# Shaping an antibody against a helical patch of VapC9

The target is an archaeal VapC9 PIN-like domain-containing protein, or possibly one domain of it. The site is a helical surface that mixes charged and hydrophobic side chains, and the binder is an antibody Fv.

Target sequence: MKKKKVILDTNFLLIPGQFKIDIFTQIENLVKEPIVLCIINKSIKELNQLAVVGKEKDRFAAKLALVLIRQKNLKTLNSFATKRSVDDIIVRKADNNTYVATQDKALRKRLREKKAKIIGMRQKKYLVII

Starting design: VH: QVQLQQSGAELARPGASVKLSCKATGYTFTDYFIQWVKQRPGQGMEWIGAIVPEKGAARYTQKFKGKATLTADKSSSTAFMQLRSLASEDSAVYYCARGSLKNPFEPAYYWGQGTTLTVSS VL: QAVVTQESALTTSPGETVTLTCRSSTGAVTDRHFANWVQEKPDHLFTGLIGGTSTRYPGVPARFSGSLIGDKAALTITGAQTEDEAIYFCALFYDGIWVFGGGTKLTVL

Computed backbone of the complex, before any changes:
């Protein structure tokens, strides 16, 4: 009984603070199988940089995201590839047992080539599998 | 071994500027930010601001906007704080402390030894 | 702006449990404040003990624990030692800046 990975990109974790959406409940309802919520370790660094020195709107959303990462026990996926972007790391970890939550169209295109499933937000209100 | 080595004591006249340094060793400089704290005798601790060396971006408590300027040199792994328009109330011990970007819950375990600034006429 | 308030002084004895508190003028302290506890020992020796409310830095003795109790952040020392005599500062995170409390002088007799 293997759990599916759901990897959230950095900007997707800003959605709860930016749009007041409970993305975690929606992901759990949307994916009809056992899941583990994941984040790339470099995304935590990006969020914390926003919390410390980002623009006002991003600071609040980033601070909330960091708290939610701990509260929801998101699994941190580590990478030793320190020079690669978060997007590159996500693509390298993606396979047909992986969902990736992202709004980034370029990342989505690369993920389809890996046969990963994509979760996106529609109308700033609800999540869908694309 | 992680170490934050601060520059030596400074004596300055009112109206002058000084630049304090904080040299970081023993860790990956761009995985952390450097924050600065002021301590005056009997008045506790005041957080001045922080710099994220990877971004070159800084943030300040309102009281210190216009007073302090934070910079960092990634090639030398050194953070700097310039204080301008010095006055007697700027006499204090100034500390740098390391904050983790990778672990937002990690305490600021490592502090520099402090730099004493005396402003006298 | 926000004011962070701590007890000015507390006295305990070796082996006793003591709790230091940290209150925010803006309301209840929550995990969004990322409460930090810093120890100052003589000759300006500062060490961060706890961050993010409850995360102990590796190597900090297990007798130090952080939590939220009611509307406050708390540092609990379970089985105080004589070397724990120090000044303890809390710091709370507000929208990109940190605010320190006035510090609690802990005496262990």
């Amino acid at each position: 009984m293997k759990k599916k990975k759901v990897i959230l990109d950095t900007n997707f974790l800003l959605i709860p603070g930016q749009f007041k959406i409970d993305i975690f409940t929606q992901i759990e309802n949307l994916v009809k199988e056992p899941i583990v919520l994941c984040i790339i370790n470099k995304s935590i660094k990006e969020l914390n940089q926003l919390a410390v020195v980002g623009k006002e709107k991003d600071r609040f959303a980033a601070k909330l995201a960091l708290v939610l990462i701990r509260q929801k026990n998101l699994k941190t996926l580590n990478s030793f590839a320190t020079k690669r972007s978060v997007d590159d790391i996500i693509v390298r970890k993606a396979d047909n047992n992986t969902y990736v939550a992202t709004q980034d169209k370029a990342l989505r295109k690369r993920l389809r080539e890996k046969k990963a499933k994509i979760i996106g937000m529609r109308q700033k209100k609800y999540l869908v599998i694309i | 071994q992680v170490q934050l080595q601060q520059s030596g004591a400074e004596l300055a006249r009112p109206g002058a500027s000084v630049k304090l340094s904080c040299k970081a060793t023993g860790y990956t400089f761009t995985d952390y930010f450097i924050q600065w704290v002021k301590q005056r005798p009997g008045q506790g601790m005041e957080w001045i601001g922080a710099i994220v060396p990877e971004k070159g971006a800084a943030r300040y408590t309102q009281k210190f906007k216009g007073k302090a300027t934070l910079t960092a040199d990634k090639s030398s792994s050194t953070a700097f704080m310039q204080l301008r328009s010095l006055a007697s109330e700027d006499s204090a011990v100034y500390y740098c402390a390391r904050g983790s970007l990778k672990n937002p819950f990690e305490p600021a375990y490592y502090w520099g030894q402090g730099t004493t600034l005396t402003v006298s006429s | 702006q926000a004011v962070v308030t701590q007890e000015s002084a507390l006295t305990t004895s070796p082996g006793e449990t003591v709790t230091l508190t940290c209150r925010s003028s803006t309301g209840a302290v929550t995990d969004r404040h990322f409460a930090n506890w810093v120890q100052e020992k003589p000759d300006h020796l500062f060490t961060g003990l706890i961050g993010g409310t409850s995360t102990r830095y590796p190597g900090v003795p297990a007798r130090f624990s952080g939590s939220l109790i009611g509307d406050k952040a708390a540092l609990t020392i379970t089985g105080a030692q004589t070397e724990d005599e120090a000044i303890y500062f809390c710091a709370l995170f507000y929208d990109g800046i940190w605010v320190f409390g006035g510090g609690t002088k802990l005496t262990v007799l």

Binder residues carry H: for the heavy chain or L: for the light chain, numbered sequentially along each. Residues without a prefix belong to the target, whose site runs from N41 to R70. Every structure and outcome here is a model's prediction, not a laboratory measurement. Each variant is built on the running best and compared with it.

## Contacts around V52, K45 and R70

Problem: Is the variant with H:V52M, L:F93A and L:Y94H predicted to enhance binding?

Solution: No, predicted binding falls sharply. In the starting design, H:V52 rests against Q49, V52 and V53, while L:F93 packs on K63 and L:Y94 grazes it. The model cannot place the variant reliably, so its contacts are unknown. A longer methionine may fit poorly, or losing the phenylalanine ring may matter.

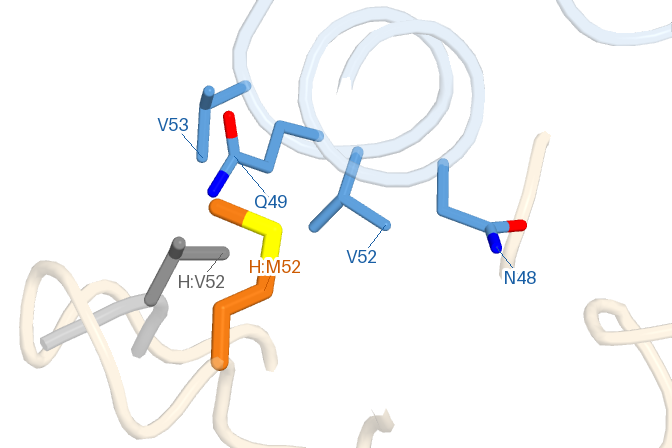
H:V52M beside N48, Q49, V52 and V53, with the old side chain gray, the new one orange and target residues blue. Dashes in these pictures mark polar contacts in a single prediction; the description keeps to bonds found in a majority of the models.

Problem: Do H:D31E and H:E54R hurt or help predicted binding?

Solution: They hurt. H:E31 keeps the salt bridge to K45, but H:R54 gives up the glutamate's salt bridge to K45 and hydrogen bond to Q49. H:T30 and H:L101 also lose their hold on K45, though H:K102 now leans on it. Putting a positive charge beside this lysine is the likelier culprit.

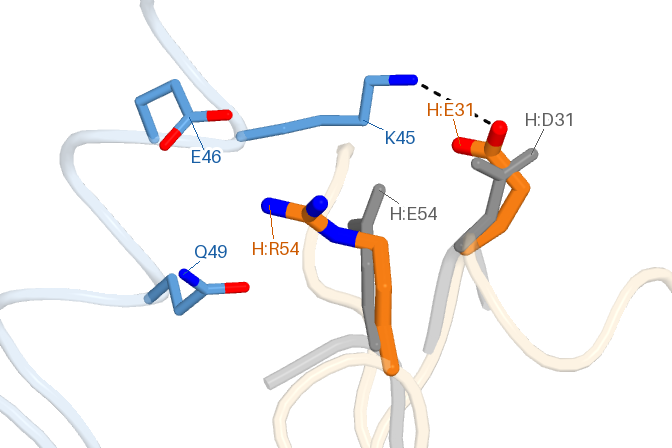
H:E54R and H:D31E near K45, E46 and Q49.

Problem: How does the variant with H:A58T and L:D31E stack up against the running best?

Solution: Ahead of it in predicted binding, so both changes carry forward. L:E31 keeps the salt bridge to R70 and adds packing on V67, plausibly through its extra methylene. H:T58 only brushes V53, as the alanine did. Elsewhere, H:P104 gains N48 and L:F93 gains A51, while H:V52 slips off V52.

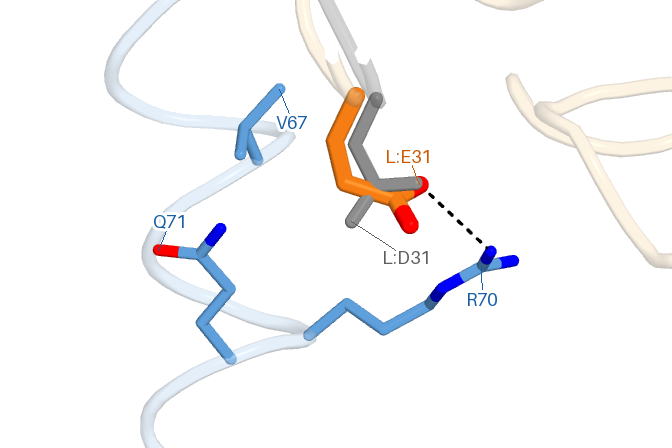
L:D31E with V67, R70 and Q71.

## The CDR-H3 and CDR-L3 loops

Problem: Does the variant with H:T30V and H:L101Y enhance predicted binding?

Solution: No, it reduces it greatly. In the running best, H:T30 hydrogen-bonds to K45 through its backbone. H:L101 lies against K45 and Q49 and makes a backbone hydrogen bond to N48. The variant has no trustworthy pose. Valine could in principle keep a backbone bond, so suspicion leans toward the bulky tyrosine.

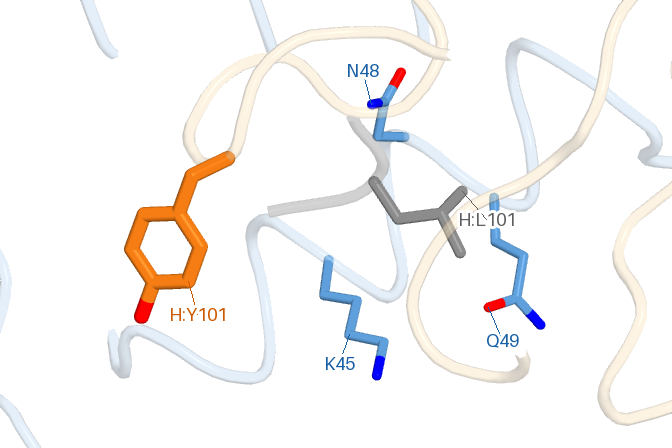
H:L101Y laid onto the earlier design's pose, near K45, N48 and Q49.

Problem: Are H:L101R and L:Y94W expected to hurt or help binding?

Solution: They are expected to hurt badly. The model finds no convincing arrangement for this complex. Arginine would bring a positive charge to where leucine packs against K45, and tryptophan would enlarge a residue that only skims K63. Either could upset the fit.

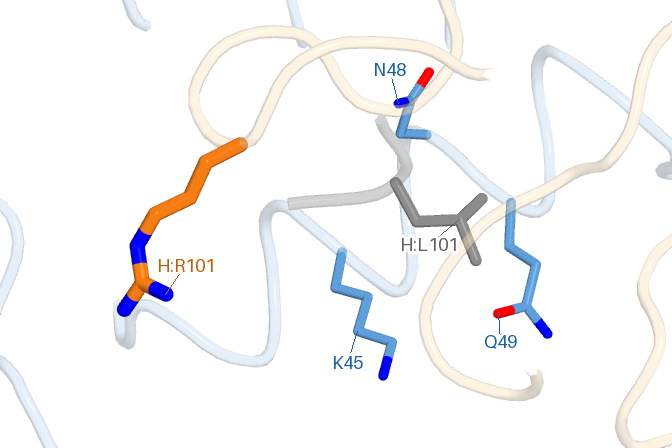
H:L101R laid onto the earlier design's pose, near K45, N48 and Q49.

Problem: Where do H:F105H and L:G96K leave predicted binding relative to the running best?

Solution: Far behind it. H:F105 normally packs on R70, and L:G96 sits just within reach of A51, V52 and R59. With no dependable pose for the variant, we can only infer a cause. Histidine offers R70 a smaller, more polar ring, while lysine adds bulk and positive charge near R59.

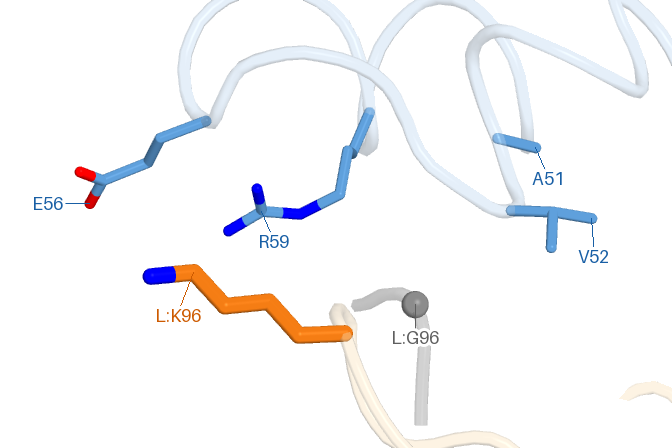
L:G96K laid onto the earlier design's pose, near A51, V52, E56 and R59.

## The F60 to V67 face and the CDR-H2 side

Problem: Is the variant with H:R59Q and L:R32L predicted to enhance binding?

Solution: Yes, it is, and it becomes the running best. H:Q59 keeps the packing on V53 and removes a positive charge that sat close to the target's R59. Where L:R32 packed only on V67, L:L32 settles against F60, K63, L64 and V67 and makes a backbone hydrogen bond to K63. H:V52 loses Q49. Relieving repulsion and covering a hydrophobic patch both make sense, and the gain cannot be divided between them.

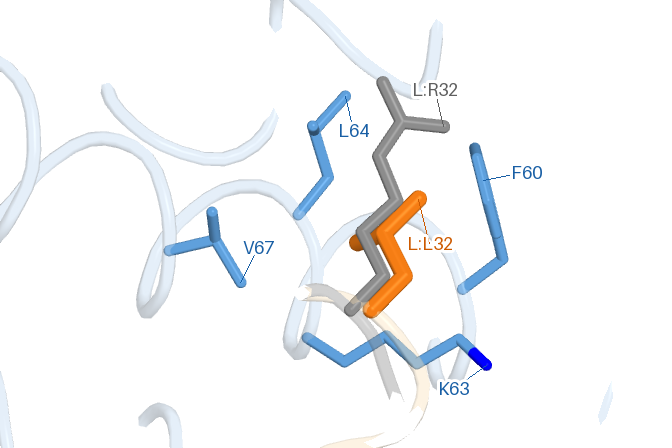
L:R32L with F60, K63, L64 and V67.

Problem: Do H:T58Y and L:F34H hurt or help computed binding?

Solution: They hurt a great deal. H:T58 is marginal to V53, whereas L:F34 presses on K63 and V67. The variant's placement is too uncertain to read. Histidine may be too polar for that packing role, though a large tyrosine could also disturb CDR-H2.

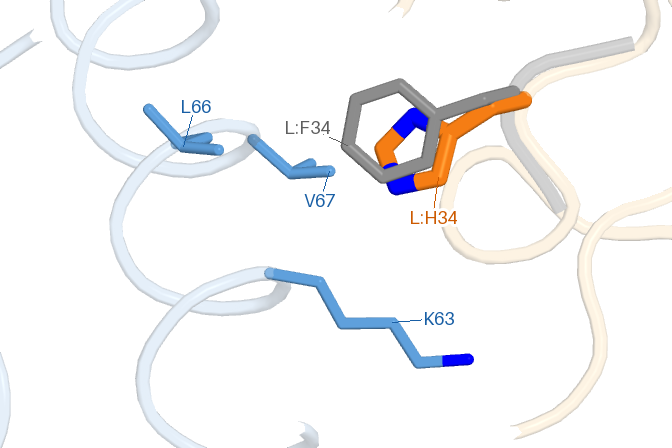
L:F34H laid onto the earlier design's pose, near K63, L66 and V67.

Problem: How does the variant with H:A50E and L:D95K compare with the running best?

Solution: It is predicted to trail by a wide margin. L:D95 sits near the like-charged E56 but forms a salt bridge with R59. Lysine leaves only a backbone hydrogen bond to R59. H:E50 pushes an acid against hydrophobic V52, which alanine scarcely reached, and L:L32 loses its hydrogen bond to K63. Both new charges look mismatched to their partners.

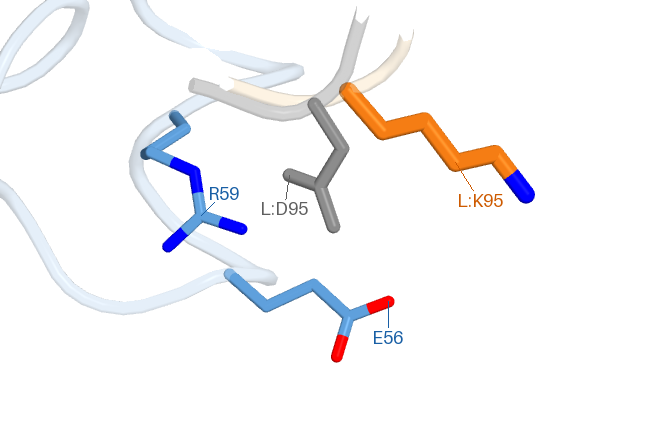
L:D95K beside E56 and R59.

Problem: Does combining H:P104K, L:E31T and L:D95N enhance predicted binding?

Solution: No, it drops steeply. H:P104 packs on I44, N48 and L66, while L:E31 and L:D95 form salt bridges with R70 and R59. The variant yields no credible pose. It strips both acids and replaces a rigid proline with a flexible, charged lysine, so several causes are possible.

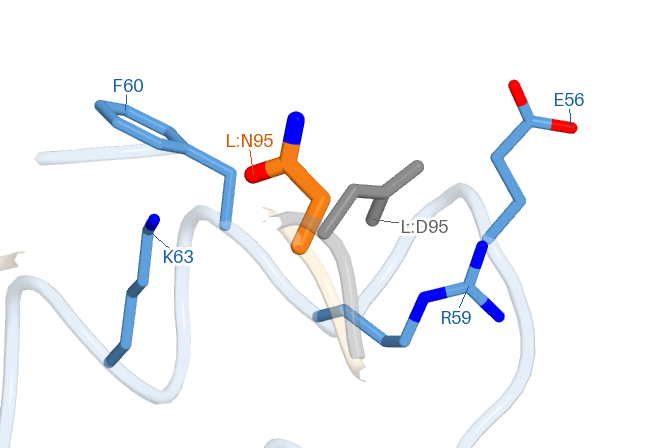
L:D95N laid onto the earlier design's pose, near E56, R59, F60 and K63.

Problem: Are H:A50D and L:Y94L predicted to hurt or help binding?

Solution: They are predicted to hurt severely. H:D50 presses on V52, and L:L94 loses tyrosine's faint touch on K63. L:L32 lets go of K63, and the salt bridge between L:D95 and R59 disappears. As with glutamate at H:50, an acid beside V52 may be costly to bury, although neither acid is tested alone.

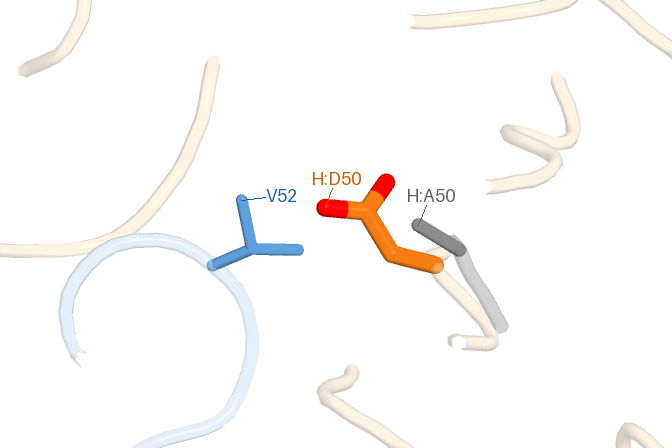
H:A50D next to V52.

Problem: How does the variant with H:L101N and L:L32W measure up to the running best?

Solution: Far behind it in predicted binding. Both leucines pack on the target, H:L101 at K45 and Q49, and L:L32 across the F60 to V67 patch. The model cannot dock the variant with any certainty. Asparagine may offer too little nonpolar surface, and tryptophan too much bulk.

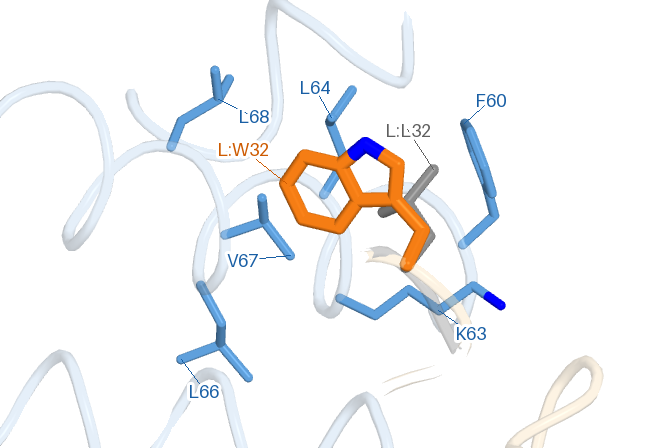
L:L32W laid onto the earlier design's pose, near F60, K63, L64, L66, V67 and L68.

## The N41 edge and the light-chain contacts

Problem: Is the variant with H:F33L, H:K102Y and L:S54N expected to enhance binding?

Solution: Yes, it is, and all three changes carry forward. H:K102 hardly reached I44, but H:Y102 packs on N41 and K45, plausibly suiting this basic edge better than lysine. L:N54 turns serine's glancing contact with R70 into a hydrogen bond, and H:L33 still packs on V52. H:Q59 now packs on V52 and hydrogen-bonds to its backbone, and H:V52 regains Q49. H:D31 loses its salt bridge to K45, and H:P104 loses N48. No single change can claim the gain.

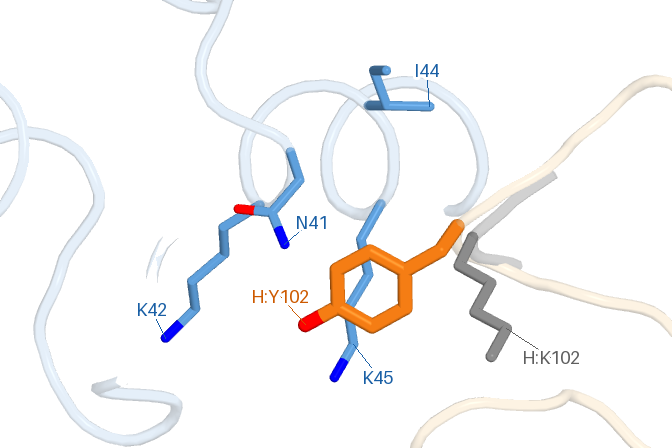
H:K102Y with N41, K42, I44 and K45.

Problem: Do L:F93A and L:Y94G hurt or help predicted binding?

Solution: They hurt. L:F93 by now spans A51, V52 and K63, while alanine barely reaches K63. L:G94 gains a backbone hydrogen bond to K63 that tyrosine lacked, but this apparently cannot make up for removing the aromatic side chains.

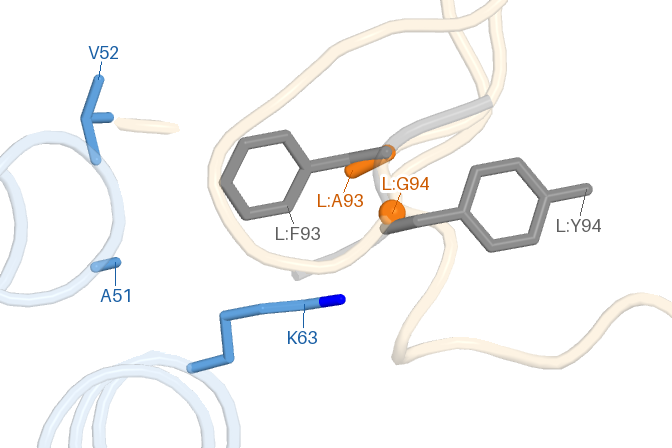
L:F93A and L:Y94G near A51, V52 and K63.

Problem: How does the variant with H:S100Q and H:Y102W stack up against the running best?

Solution: Behind it, the model predicts. H:Q100 packs on N48 in place of serine's backbone hydrogen bond. H:W102 leaves N41 and K45 for I69 and R70 and bonds to N48 through its backbone. H:D31 regains K45, but H:T30 and H:E54 lose their bonds to it, and H:L101 loses Q49. The larger side chains seem to rearrange the loop at the expense of existing contacts.

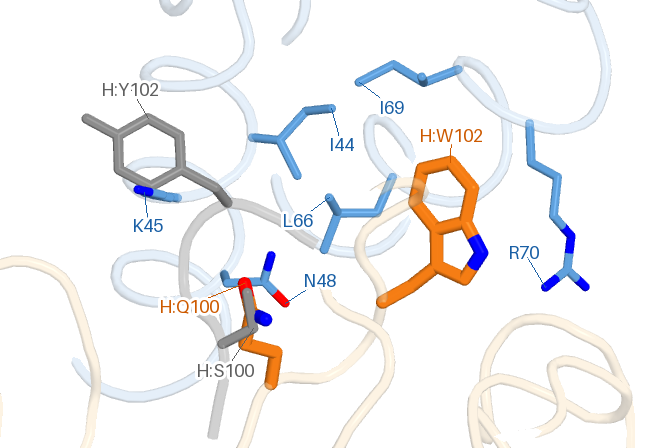
H:Y102W and H:S100Q, with the old binder laid onto the new pose, near I44, K45, N48, L66, I69 and R70.

Problem: Does the variant with H:Y102L and L:L32I enhance predicted binding?

Solution: No, it reduces it. H:L102 keeps K45 but loses N41. L:I32 holds K63 but no longer packs on F60, L64 or V67, perhaps because it branches closer to the backbone. H:D31 recovers its salt bridge to K45, evidently too little compensation.

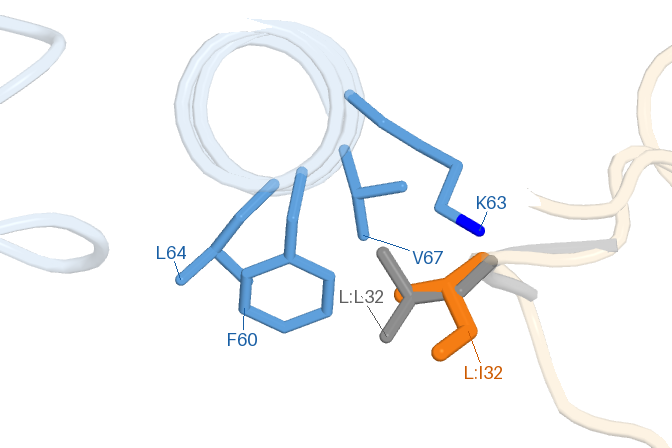
L:L32I with F60, K63, L64 and V67.

## The whole interface

The overall best carries H:F33L, H:A58T, H:R59Q, H:K102Y, L:D31E, L:R32L and L:S54N. It is predicted to bind far better than the start, with a confidently modelled interface.

Final design: VH: QVQLQQSGAELARPGASVKLSCKATGYTFTDYLIQWVKQRPGQGMEWIGAIVPEKGATQYTQKFKGKATLTADKSSSTAFMQLRSLASEDSAVYYCARGSLYNPFEPAYYWGQGTTLTVSS VL: QAVVTQESALTTSPGETVTLTCRSSTGAVTELHFANWVQEKPDHLFTGLIGGTNTRYPGVPARFSGSLIGDKAALTITGAQTEDEAIYFCALFYDGIWVFGGGTKLTVL

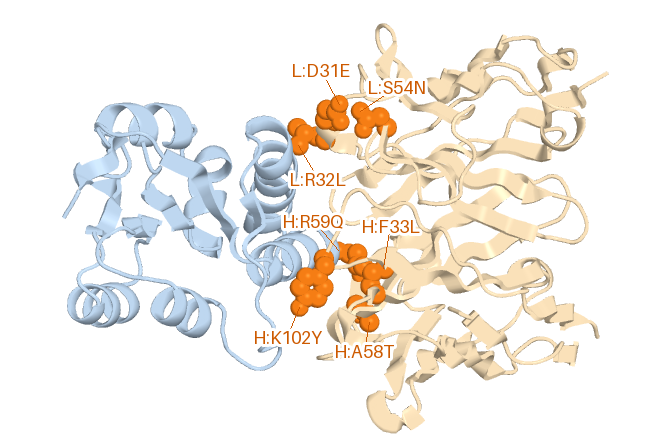
The final complex, with the target pale blue, the binder pale orange and side chains that differ from the start as orange spheres.

Because the changes come in groups, preferences at single positions are inferences. The predictions favor acids facing the target's exposed positive charges: H:E54 at K45, L:D95 at R59 and L:E31 at R70. L:N54 and L:T55 add hydrogen bonds to R70, and neutral H:Q59 suits the area around V52 and R59.

For packing, shape seems to matter as much as hydrophobicity. The predictions favor leucine at L:32 for the F60, K63, L64 and V67 patch, leucine at H:101 against K45 and Q49, and tyrosine at H:102 against N41 and K45. They also favor keeping H:V52, H:S100, H:P104 and the phenylalanines at L:34, L:93 and H:105.

They disfavor new positive charges near K45 or R59, acids at H:50 against V52, and bulkier or more polar replacements for the leucines at H:101 and L:32.